Replacements tried in a nanobody against a bacterial CarD family transcriptional regulator

The target is a CarD family transcriptional regulator from Bacteria, and the sequence used may be one domain of it.

Target sequence: MYDVGDKVVYPHHGAGTVVKKEKREVLGEQREYLTIKILHNDMTVQVPSENADKVGLRRVIGEKEIGGVLTALTGVSTEMPKNWNRRFKHNRDKMKTGDILELAEVVRNLALRDREKGLSTGEKQMFVKAKKILASELMYAKDMDEETCADWLEEVLASDSPPKKKPAAKKKAAAAATA

Starting nanobody, numbered sequentially along the chain: DVQLVESGGGLVQAGGSLRVSCAASGRTSTIAIMGWFRQAPGKEREFVAAIAFEGGPLYYADSVKGRFTISRDSAKNTVYLQMNSLKPEDTAVYYCAASVSKDTGGLYRPGFYDYWGQGTQVTVSS

The predicted pose of the binder on its target:
């Protein structure tokens, strides 16, 4: 159940806000619609409320879930099938769950594989998509703009332990130290 | 394969209303998303609205939200675009489009769509 003001994530489109909730008559039937303003592409989506869960709509995560995401993004990769076809399907199935912790595992595993062996074209596309979806939810949860959140995500992925809190000040200091 | 036929275009005064329809025929069971695009003279084809068949979400460009309503009659394989509060800038050829992809992330781009109608002219006079 969703209400006006709720911050949400919509599959394939990223984060948005519920801005309106209204009943409409459609083909002789009364149906309640949620109007969602999508942050990333400035699009408006109207979803029948009864189908919100079916289409994968969910609330933006809270602090406990952020902690779990950070742990997954900085931890040792989870096991992936060694066979390319099974590995690709394994990751794709995890992304389809709509579970943000599953998504974080996919992102971490692909990041580590990219550093070690490189990614196939299909894996690169999956990696970019997974990072975009994850960043869009973290934007709302961490109250960051998209660029700052993307930079933050890359810093986290380069790490072997969860950051306690904070922004990429170290990288900025290193750039400023150049002559 | 799939054929899309638009109808209902015409001339209307500013502030008026018009409904255009798109009937799909052929292998329609493969269609996952239908939408409307429009093209004014000298401009590129732009997204107007779309409906995803699974779950029924509706998508609108900012320029038409609140004025246009997309709907679907699945029994007739027909999608409608109700256009209210029309402005001269809405003057365009309106194209129906259909995609077999369920991935809604790109639905605002013409390249996402596999099938297109021939278009119907909508002219809004001042």
């Amino acid at each position: 159940m969703y209400d006006v003001g709720d911050k949400v994530v919509y599959p394939h489109h990223g984060a948005g806000t519920v801005v309106k909730k209204e009943k409409r008559e459609v083909l002789g039937e009364q149906r309640e619609y949620l109007t969602i303003k999508i942050l990333h592409n400035d699009m408006t989506v109207q979803v029948p409320s009864e189908n919100a869960d079916k289409v994968g709509l969910r609330r933006v995560i809270g602090e406990k879930e952020i902690g779990g995401v950070l742990t997954a993004l900085t931890g040792v990769s989870t096991e992936m099938p060694k066979n390319w076809n099974r590995r690709f399907k394994h990751n794709r199935d995890k992304m389809k769950t709509g579970d943000i912790l599953e998504l974080a595992e996919v992102v971490r595993n692909l990041a580590l594989r990219d550093r070690e062996k490189g990614l196939s074209t299909g894996e690169k596309q999956m990696f970019v998509k997974a990072k975009k979806i994850l960043a869009s939810e973290l934007m709302y949860a961490k109250d960051m703009d998209e660029e700052t959140c993307a930079d933050w995500l890359e810093e986290v992925l380069a790490s072997d332990s969860p950051p306690k809190k904070k922004p990429a000040a170290k990288k900025k200091a290193a750039a400023a130290a150049t002559a | 394969d799939v054929q899309l036929v638009e109808s209902g275009g015409g001339l209307v005064q500013a502030g008026g209303s018009l409904r255009v329809s798109c009937a799909a025929s052929g292998r329609t069971s493969t269609i996952a998303i239908m939408g409307w695009f429009r093209q004014a003279p000298g401009k590129e084809r732009e997204f107007v609205a779309a409906i995803a068949f699974e779950g029924g979400p509706l998508y609108y460009a900012d320029s038409v939200k609140g004025r246009f309503t997309i709907s679907r009659d699945s029994a007739k394989n027909t999608v409608y675009l109700q256009m209210n509060s029309l402005k001269p800038e809405d003057t365009a050829v309106y194209y129906c489009a259909a995609s077999v992809s369920k991935d809604t992330g790109g639905l605002y781009r013409p390249g996402f769509y596999d099938y297109w109608g021939q278009g119907t002219q909508v002219t809004v006079s001042s």

Every structure, contact and ranking described here is a prediction model's reading of the interface; none of it was measured at the bench.

The first step tested the replacement Gly55Lys in CDR2 of the nanobody. It ranked worse than the starting design, which remained the incumbent. Gly55 has no side chain, and its backbone hydrogen bonded to the target's Asn51. With lysine there, the model could not settle on a trustworthy placement, so the new contacts cannot be compared with the old. One possible reading is that a long, charged side chain sat poorly where there had been none.

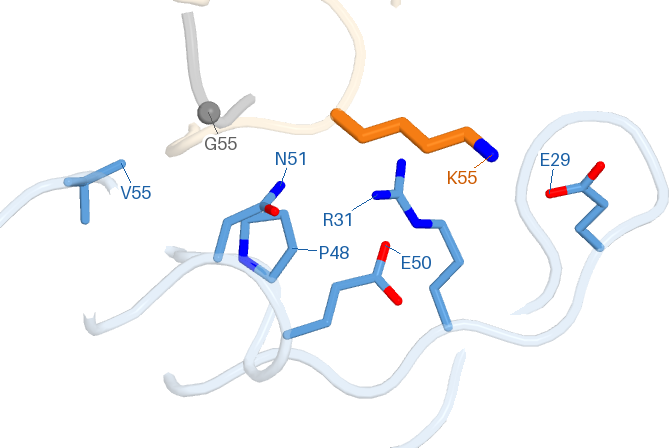
Close-up of Gly55Lys, with the variant laid onto the earlier design's pose: the old side chain is gray, the new one orange, and the target's residues, including Asn51 and Val55, are blue. Dashes in these pictures mark polar contacts in a single prediction; only those that persist from model to model count as bonds in the text.

Next came a pair, Pro57Leu/Gly105Met, with one change in CDR2 and one in CDR3. The double variant underperformed the incumbent in silico, and neither replacement was kept. Pro57 had packed against the target's Val55, while Gly105 made only slight contact with the target's His12 and His13. No reliable pose emerged for either new side chain. Both are larger than what they replaced, and crowding may have played a part, but the pair does not show which change did the harm.

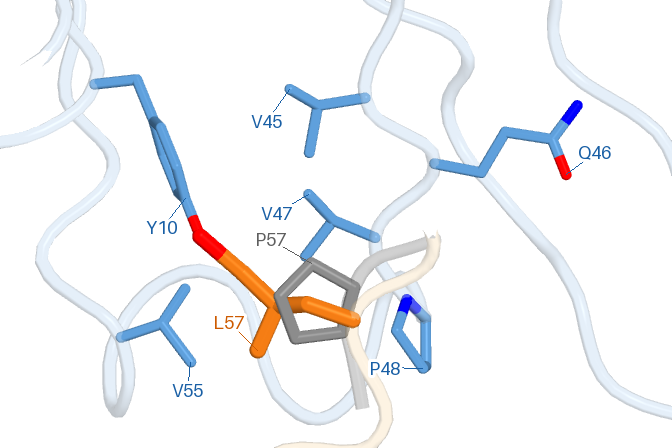
Close-up of Pro57Leu, with the target's Tyr10, Val45, Gln46, Val47, Pro48 and Val55.

The third step made a single replacement in CDR3, Leu107Gln. Predicted binding was essentially unchanged, and the incumbent stayed in place without it. Leu107 had only grazed the target's Met43, whereas Gln107 formed a hydrogen bond to the target's His13. Other contacts with that same histidine disappeared: the nanobody's Tyr59 no longer packed on it, and Thr104 no longer hydrogen bonded to it through its side chain or otherwise. A polar side chain can hydrogen bond where leucine cannot, but here the gain was probably offset by those losses.

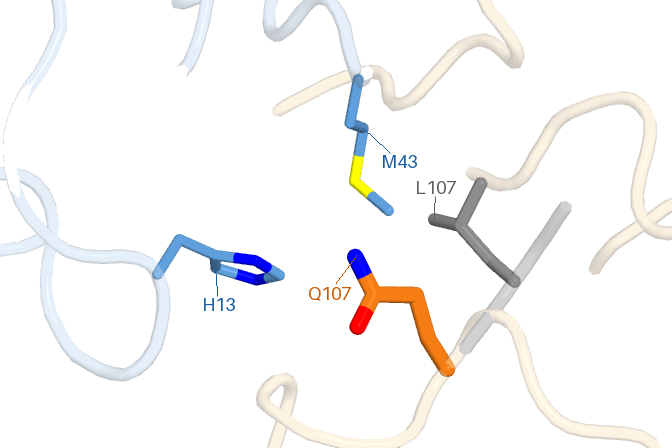
Close-up of Leu107Gln, with the target's His13 and Met43.

Gly106Asp, also in CDR3, was the next replacement. It ranked better than the incumbent and took its place, so Asp106 was carried forward. Gly106 had made no lasting contact with the target. Asp106 formed a salt bridge with the target's Lys129. The likely reason for the gain is simple charge pairing: an acidic side chain was placed within reach of a basic one, at a position that had contributed nothing before. Since this was the only change, the improvement belongs to it.

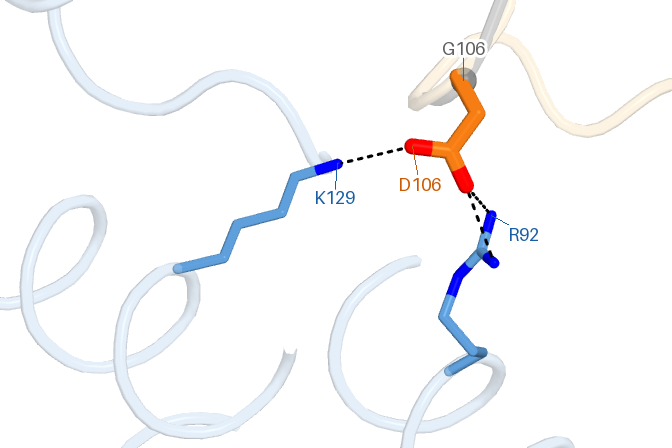
Close-up of Gly106Asp, with the old binder laid onto the new pose, and the target's Arg92 and Lys129.

The fifth step combined Glu54His in CDR2 with Asp103Asn in CDR3. The variant ranked lower, and the incumbent kept both of its acidic residues. Glu54 had touched the target's Val55 only lightly, and His54 found no stable partner at all. Asp103 had packed against the target's Lys96; Asn103 left that lysine and made only faint contact with the target's His12 and Lys129. Asparagine is close to aspartate in size but carries no charge, so a weaker attraction to the basic Lys96 may explain part of the drop. The two changes were not separated.

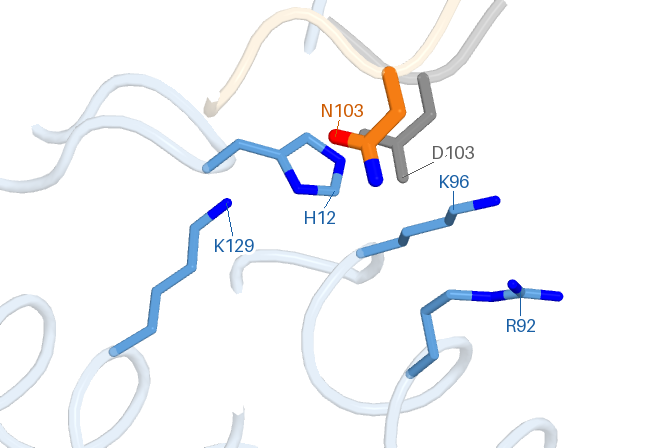
Close-up of Asp103Asn, with the target's His12, Arg92, Lys96 and Lys129.

Another pair followed, Tyr59Phe/Arg109Gln, in CDR2 and CDR3. Together they outperformed the incumbent in silico, and both were carried forward. Tyr59 had hydrogen bonded to the target's Tyr10 and packed on Tyr10, Met43 and Val45. Phe59 gave up the hydrogen bond, kept the packing and added contact with the target's His13. A purely nonpolar ring may suit these mostly nonpolar surroundings better than one carrying a hydroxyl. Residue 109 had no lasting contact with the target before or after, so the contacts say nothing about its share, and this step alone could not assign the credit.

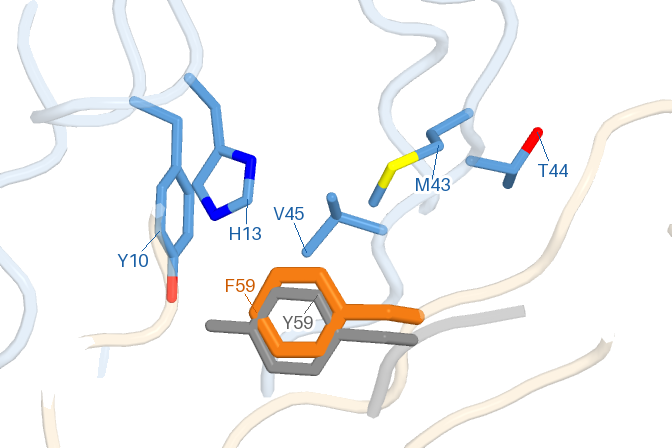
Close-up of Tyr59Phe, with the target's Tyr10, His13, Met43, Thr44 and Val45.

The seventh step tried Phe59Glu/Gly105Arg. It ranked far worse, and the incumbent was retained. Phe59 had been packing on the target's Tyr10, His13, Met43 and Val45, while the backbone of Gly105 hydrogen bonded to the target's Lys129. Neither replacement could be placed with confidence. Putting a charged glutamate among largely nonpolar target side chains is a plausible cause of so large a fall, though Arg105 changed at the same time and may share the blame.

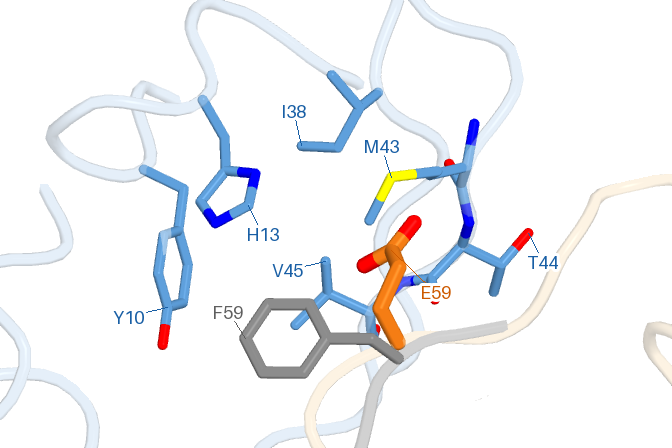
Close-up of Phe59Glu, with the variant laid onto the earlier design's pose, and the target's Tyr10, His13, Ile38, Met43, Thr44 and Val45.

Position 59 was then tested alone with Phe59Tyr, which put back the starting residue while leaving Gln109 in place. This replacement was expected to reduce affinity, and Phe59 stayed. Tyr59 recovered its hydrogen bond to the target's Tyr10 and still packed on Tyr10, His13 and Val45, but it lost its packing on Met43. The hydroxyl's polarity probably cost more in this setting than its hydrogen bond returned. Because nothing else changed, the step supports phenylalanine itself as a favorable choice in the earlier pair.

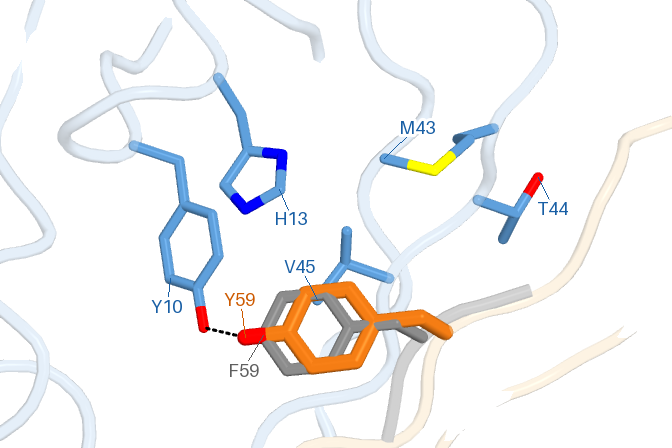
Close-up of Phe59Tyr, with the target's Tyr10, His13, Met43, Thr44 and Val45.

Leucine returned at position 57 in the next pair, Pro57Leu/Thr104Ala. The variant ranked worse than the incumbent, and neither change was kept. In CDR2, Pro57 had only light contact with the target's Tyr10, Gln46, Val47, Pro48 and Val55, and Leu57 packed more firmly on Tyr10, Val47 and Val55. In CDR3, Thr104 had hydrogen bonded to the target's His13 through its backbone and also through a further hydrogen bond; Ala104 kept only the backbone one and packed on the target's His12. Alanine has no hydroxyl, so the missing bond may have outweighed the better packing at 57, but the pair leaves that open.

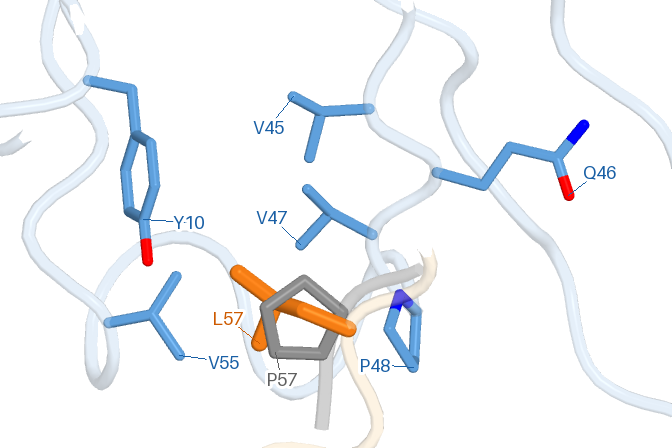
Close-up of Pro57Leu, with the target's Tyr10, Val45, Gln46, Val47, Pro48 and Val55.

Step ten was the single replacement Tyr108Arg in CDR3. It ranked about level with the incumbent, which kept its tyrosine. Tyr108 had packed on the target's Met43. Arg108 packed there too and reached the target's Asn41, while the nanobody's framework residue Phe47 lost its own contact with Met43. The arginine's extra reach thus came with a loss beside it, which may be why the ranking hardly moved.

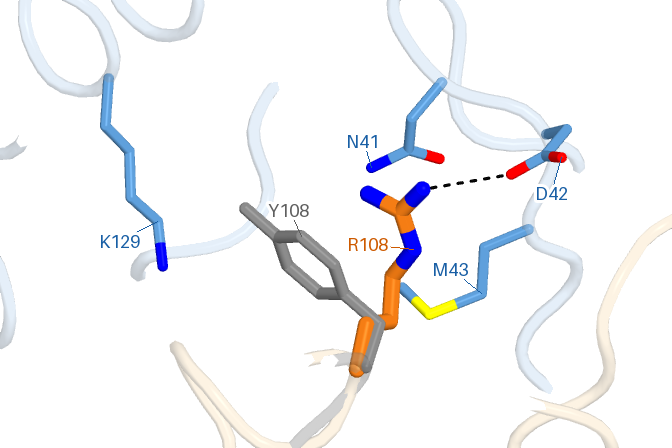
Close-up of Tyr108Arg, with the target's Asn41, Asp42, Met43 and Lys129.

The eleventh step, Phe59Tyr/Asp106Gly, restored the starting residues at two positions that had changed earlier. The variant ranked lower, and Phe59 and Asp106 were both retained. Tyr59 regained the hydrogen bond to the target's Tyr10 and this time kept all the packing of Phe59, including that on Met43. Gly106 lost the salt bridge with the target's Lys129. Some neighboring contacts went as well: Phe47 with Met43, Asp62 with Thr44, and the backbone of Gly105 with Lys129. The loss of charge pairing at 106 is a reasonable explanation for part of the decline, and tyrosine at 59 had already ranked worse by itself.

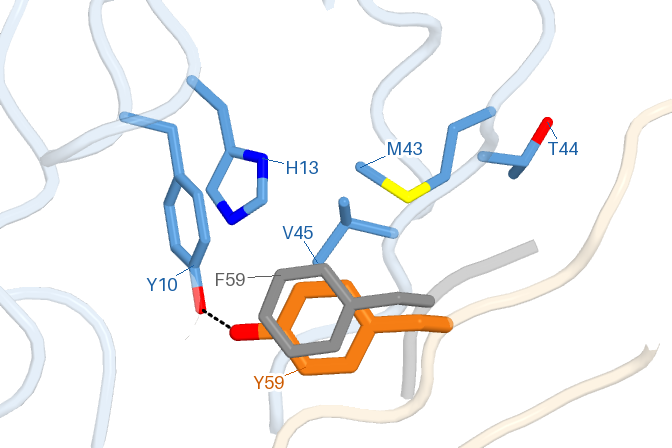
Close-up of Phe59Tyr, with the target's Tyr10, His13, Met43, Thr44 and Val45.

Next, Pro57Val was tried alone in CDR2. It ranked far better than the incumbent, and Val57 was carried forward. The light contacts of Pro57 became firm packing on the target's Tyr10, Val47 and Val55. This came despite losses nearby in the framework, where Asp62 no longer hydrogen bonded to the target's Thr44 and Lys65 no longer packed on it; Asp62 also moved away from the like-charged Asp42. Firmer nonpolar packing probably helped. Yet Leu57 had packed on the same three residues in a variant that ranked worse, so these contacts alone do not explain why valine did so well.

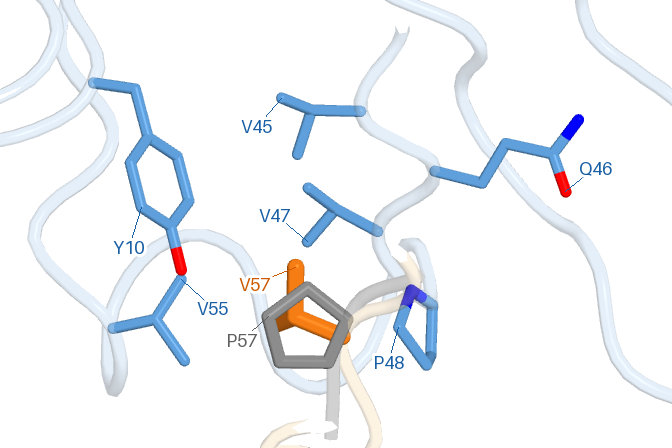
Close-up of Pro57Val, with the target's Tyr10, Val45, Gln46, Val47, Pro48 and Val55.

The thirteenth step paired Phe59Tyr with Asp106Tyr. It ranked far worse, and the incumbent was unchanged. Tyr59 again gained the hydrogen bond to the target's Tyr10 and lost packing on Met43. Tyr106 packed on the target's Lys129 but could not replace the salt bridge made by Asp106. Asp62 gained a salt bridge with the target's Lys37 and a hydrogen bond to Thr44, while again lying close to Asp42. An uncharged ring is probably a poorer partner for Lys129 than an acid, though the contacts do not account for the full size of the fall.

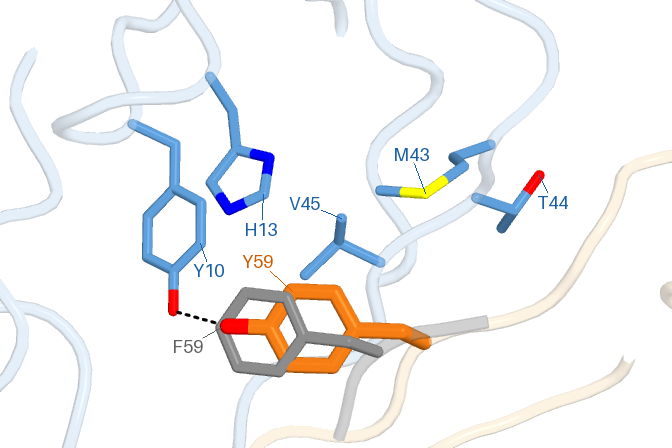
Close-up of Phe59Tyr, with the target's Tyr10, His13, Met43, Thr44 and Val45.

Leu58Arg/Gly105Asn came next, in CDR2 and CDR3. Predicted binding was greatly reduced, and neither replacement was kept. Leu58 had packed on the target's Tyr33 and Gln46, with a backbone-to-backbone hydrogen bond to Gln46. Arg58 kept that bond and the Tyr33 packing and added a hydrogen bond to Gln46, but it lay close to the target's Arg24. Asn105 exchanged the glycine's backbone hydrogen bond to Lys129 for another hydrogen bond to that lysine, and packed on His12. Elsewhere, Asp103 gained a salt bridge with Lys96 and lost a hydrogen bond to His12. Repulsion between the two arginines is a plausible contributor, but the pair does not isolate it.

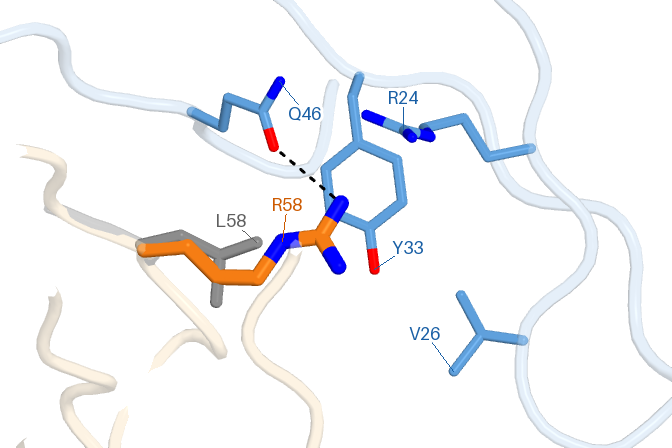
Close-up of Leu58Arg, with the target's Arg24, Val26, Tyr33 and Gln46.

The fifteenth step joined Gly55Tyr in CDR2 to Tyr108Asp in CDR3. The pair ranked better, and both replacements were adopted. Tyr55 kept the backbone hydrogen bond to the target's Asn51 and added packing on Asn51, Lys54 and Val55. Asp108 still packed on the target's Met43, as Tyr108 had. There were costs: Val57 lost its contact with Val55, Leu58 no longer packed on Gln46, and Asp62 again lay near Asp42. The broad aromatic surface of Tyr55 may account for the gain, but the two changes were never tested apart.

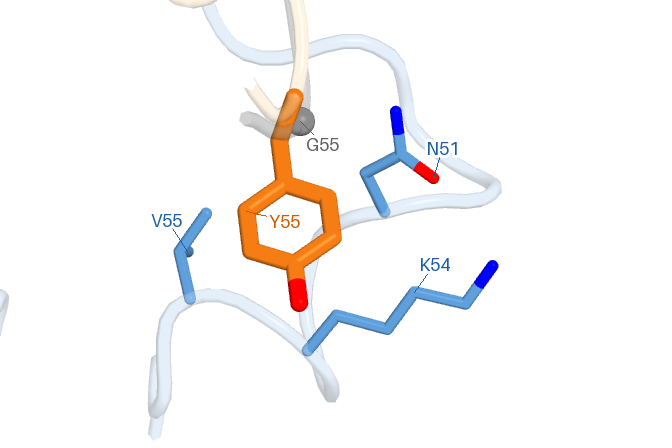
Close-up of Gly55Tyr, with the target's Asn51, Lys54 and Val55.

The overall best was the design from this last step, which ranked far better than the starting nanobody. It carries Gly55Tyr, Pro57Val, Tyr59Phe, Gly106Asp, Tyr108Asp and Arg109Gln.

Final nanobody: DVQLVESGGGLVQAGGSLRVSCAASGRTSTIAIMGWFRQAPGKEREFVAAIAFEYGVLFYADSVKGRFTISRDSAKNTVYLQMNSLKPEDTAVYYCAASVSKDTGDLDQPGFYDYWGQGTQVTVSS

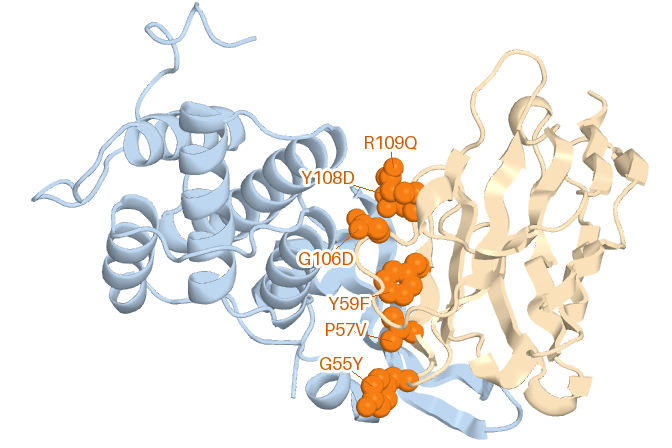
The whole final complex, with the target in pale blue, the binder in pale orange, and the side chains that differ from the start shown as orange spheres.

What this target appears to want from the binder is, first, a nonpolar CDR2. At position 59, the predictions favor phenylalanine against the target's Tyr10, His13, Met43 and Val45. Tyrosine ranked worse there when tested alone, and glutamate did so in a pair. At 57, valine is the clear preference over proline; leucine appeared only in pairs that ranked worse, so its own effect is unknown. Leucine at 58 is worth keeping, since arginine came with a large fall, although Asn105 accompanied it. At 55, tyrosine looks promising beside Asn51, Lys54 and Val55, but its credit is shared with Asp108, while lysine ranked worse alone.

In CDR3, the predictions favor acids facing the target's lysines. Aspartate at 106, paired with Lys129, has the firmest support, because it ranked better as a single change. Aspartate at 103, near Lys96, is a sensible residue to retain, as are Thr104 at His13 and Gly105 at Lys129, though their alternatives were tried only in pairs. Positions 107 and 108 seem more tolerant: glutamine at 107 and arginine at 108 left the ranking about where it was. Nothing in the contacts explains a role for Gln109.

The things to avoid are charged side chains in the nonpolar patch around 59, a basic residue at 58 near the target's Arg24, and the loss of the acid at 106. One blemish remains in the final design, where the binder's Asp62 sits close to the target's Asp42. No replacement was tried there, so whether changing it would help is an open question.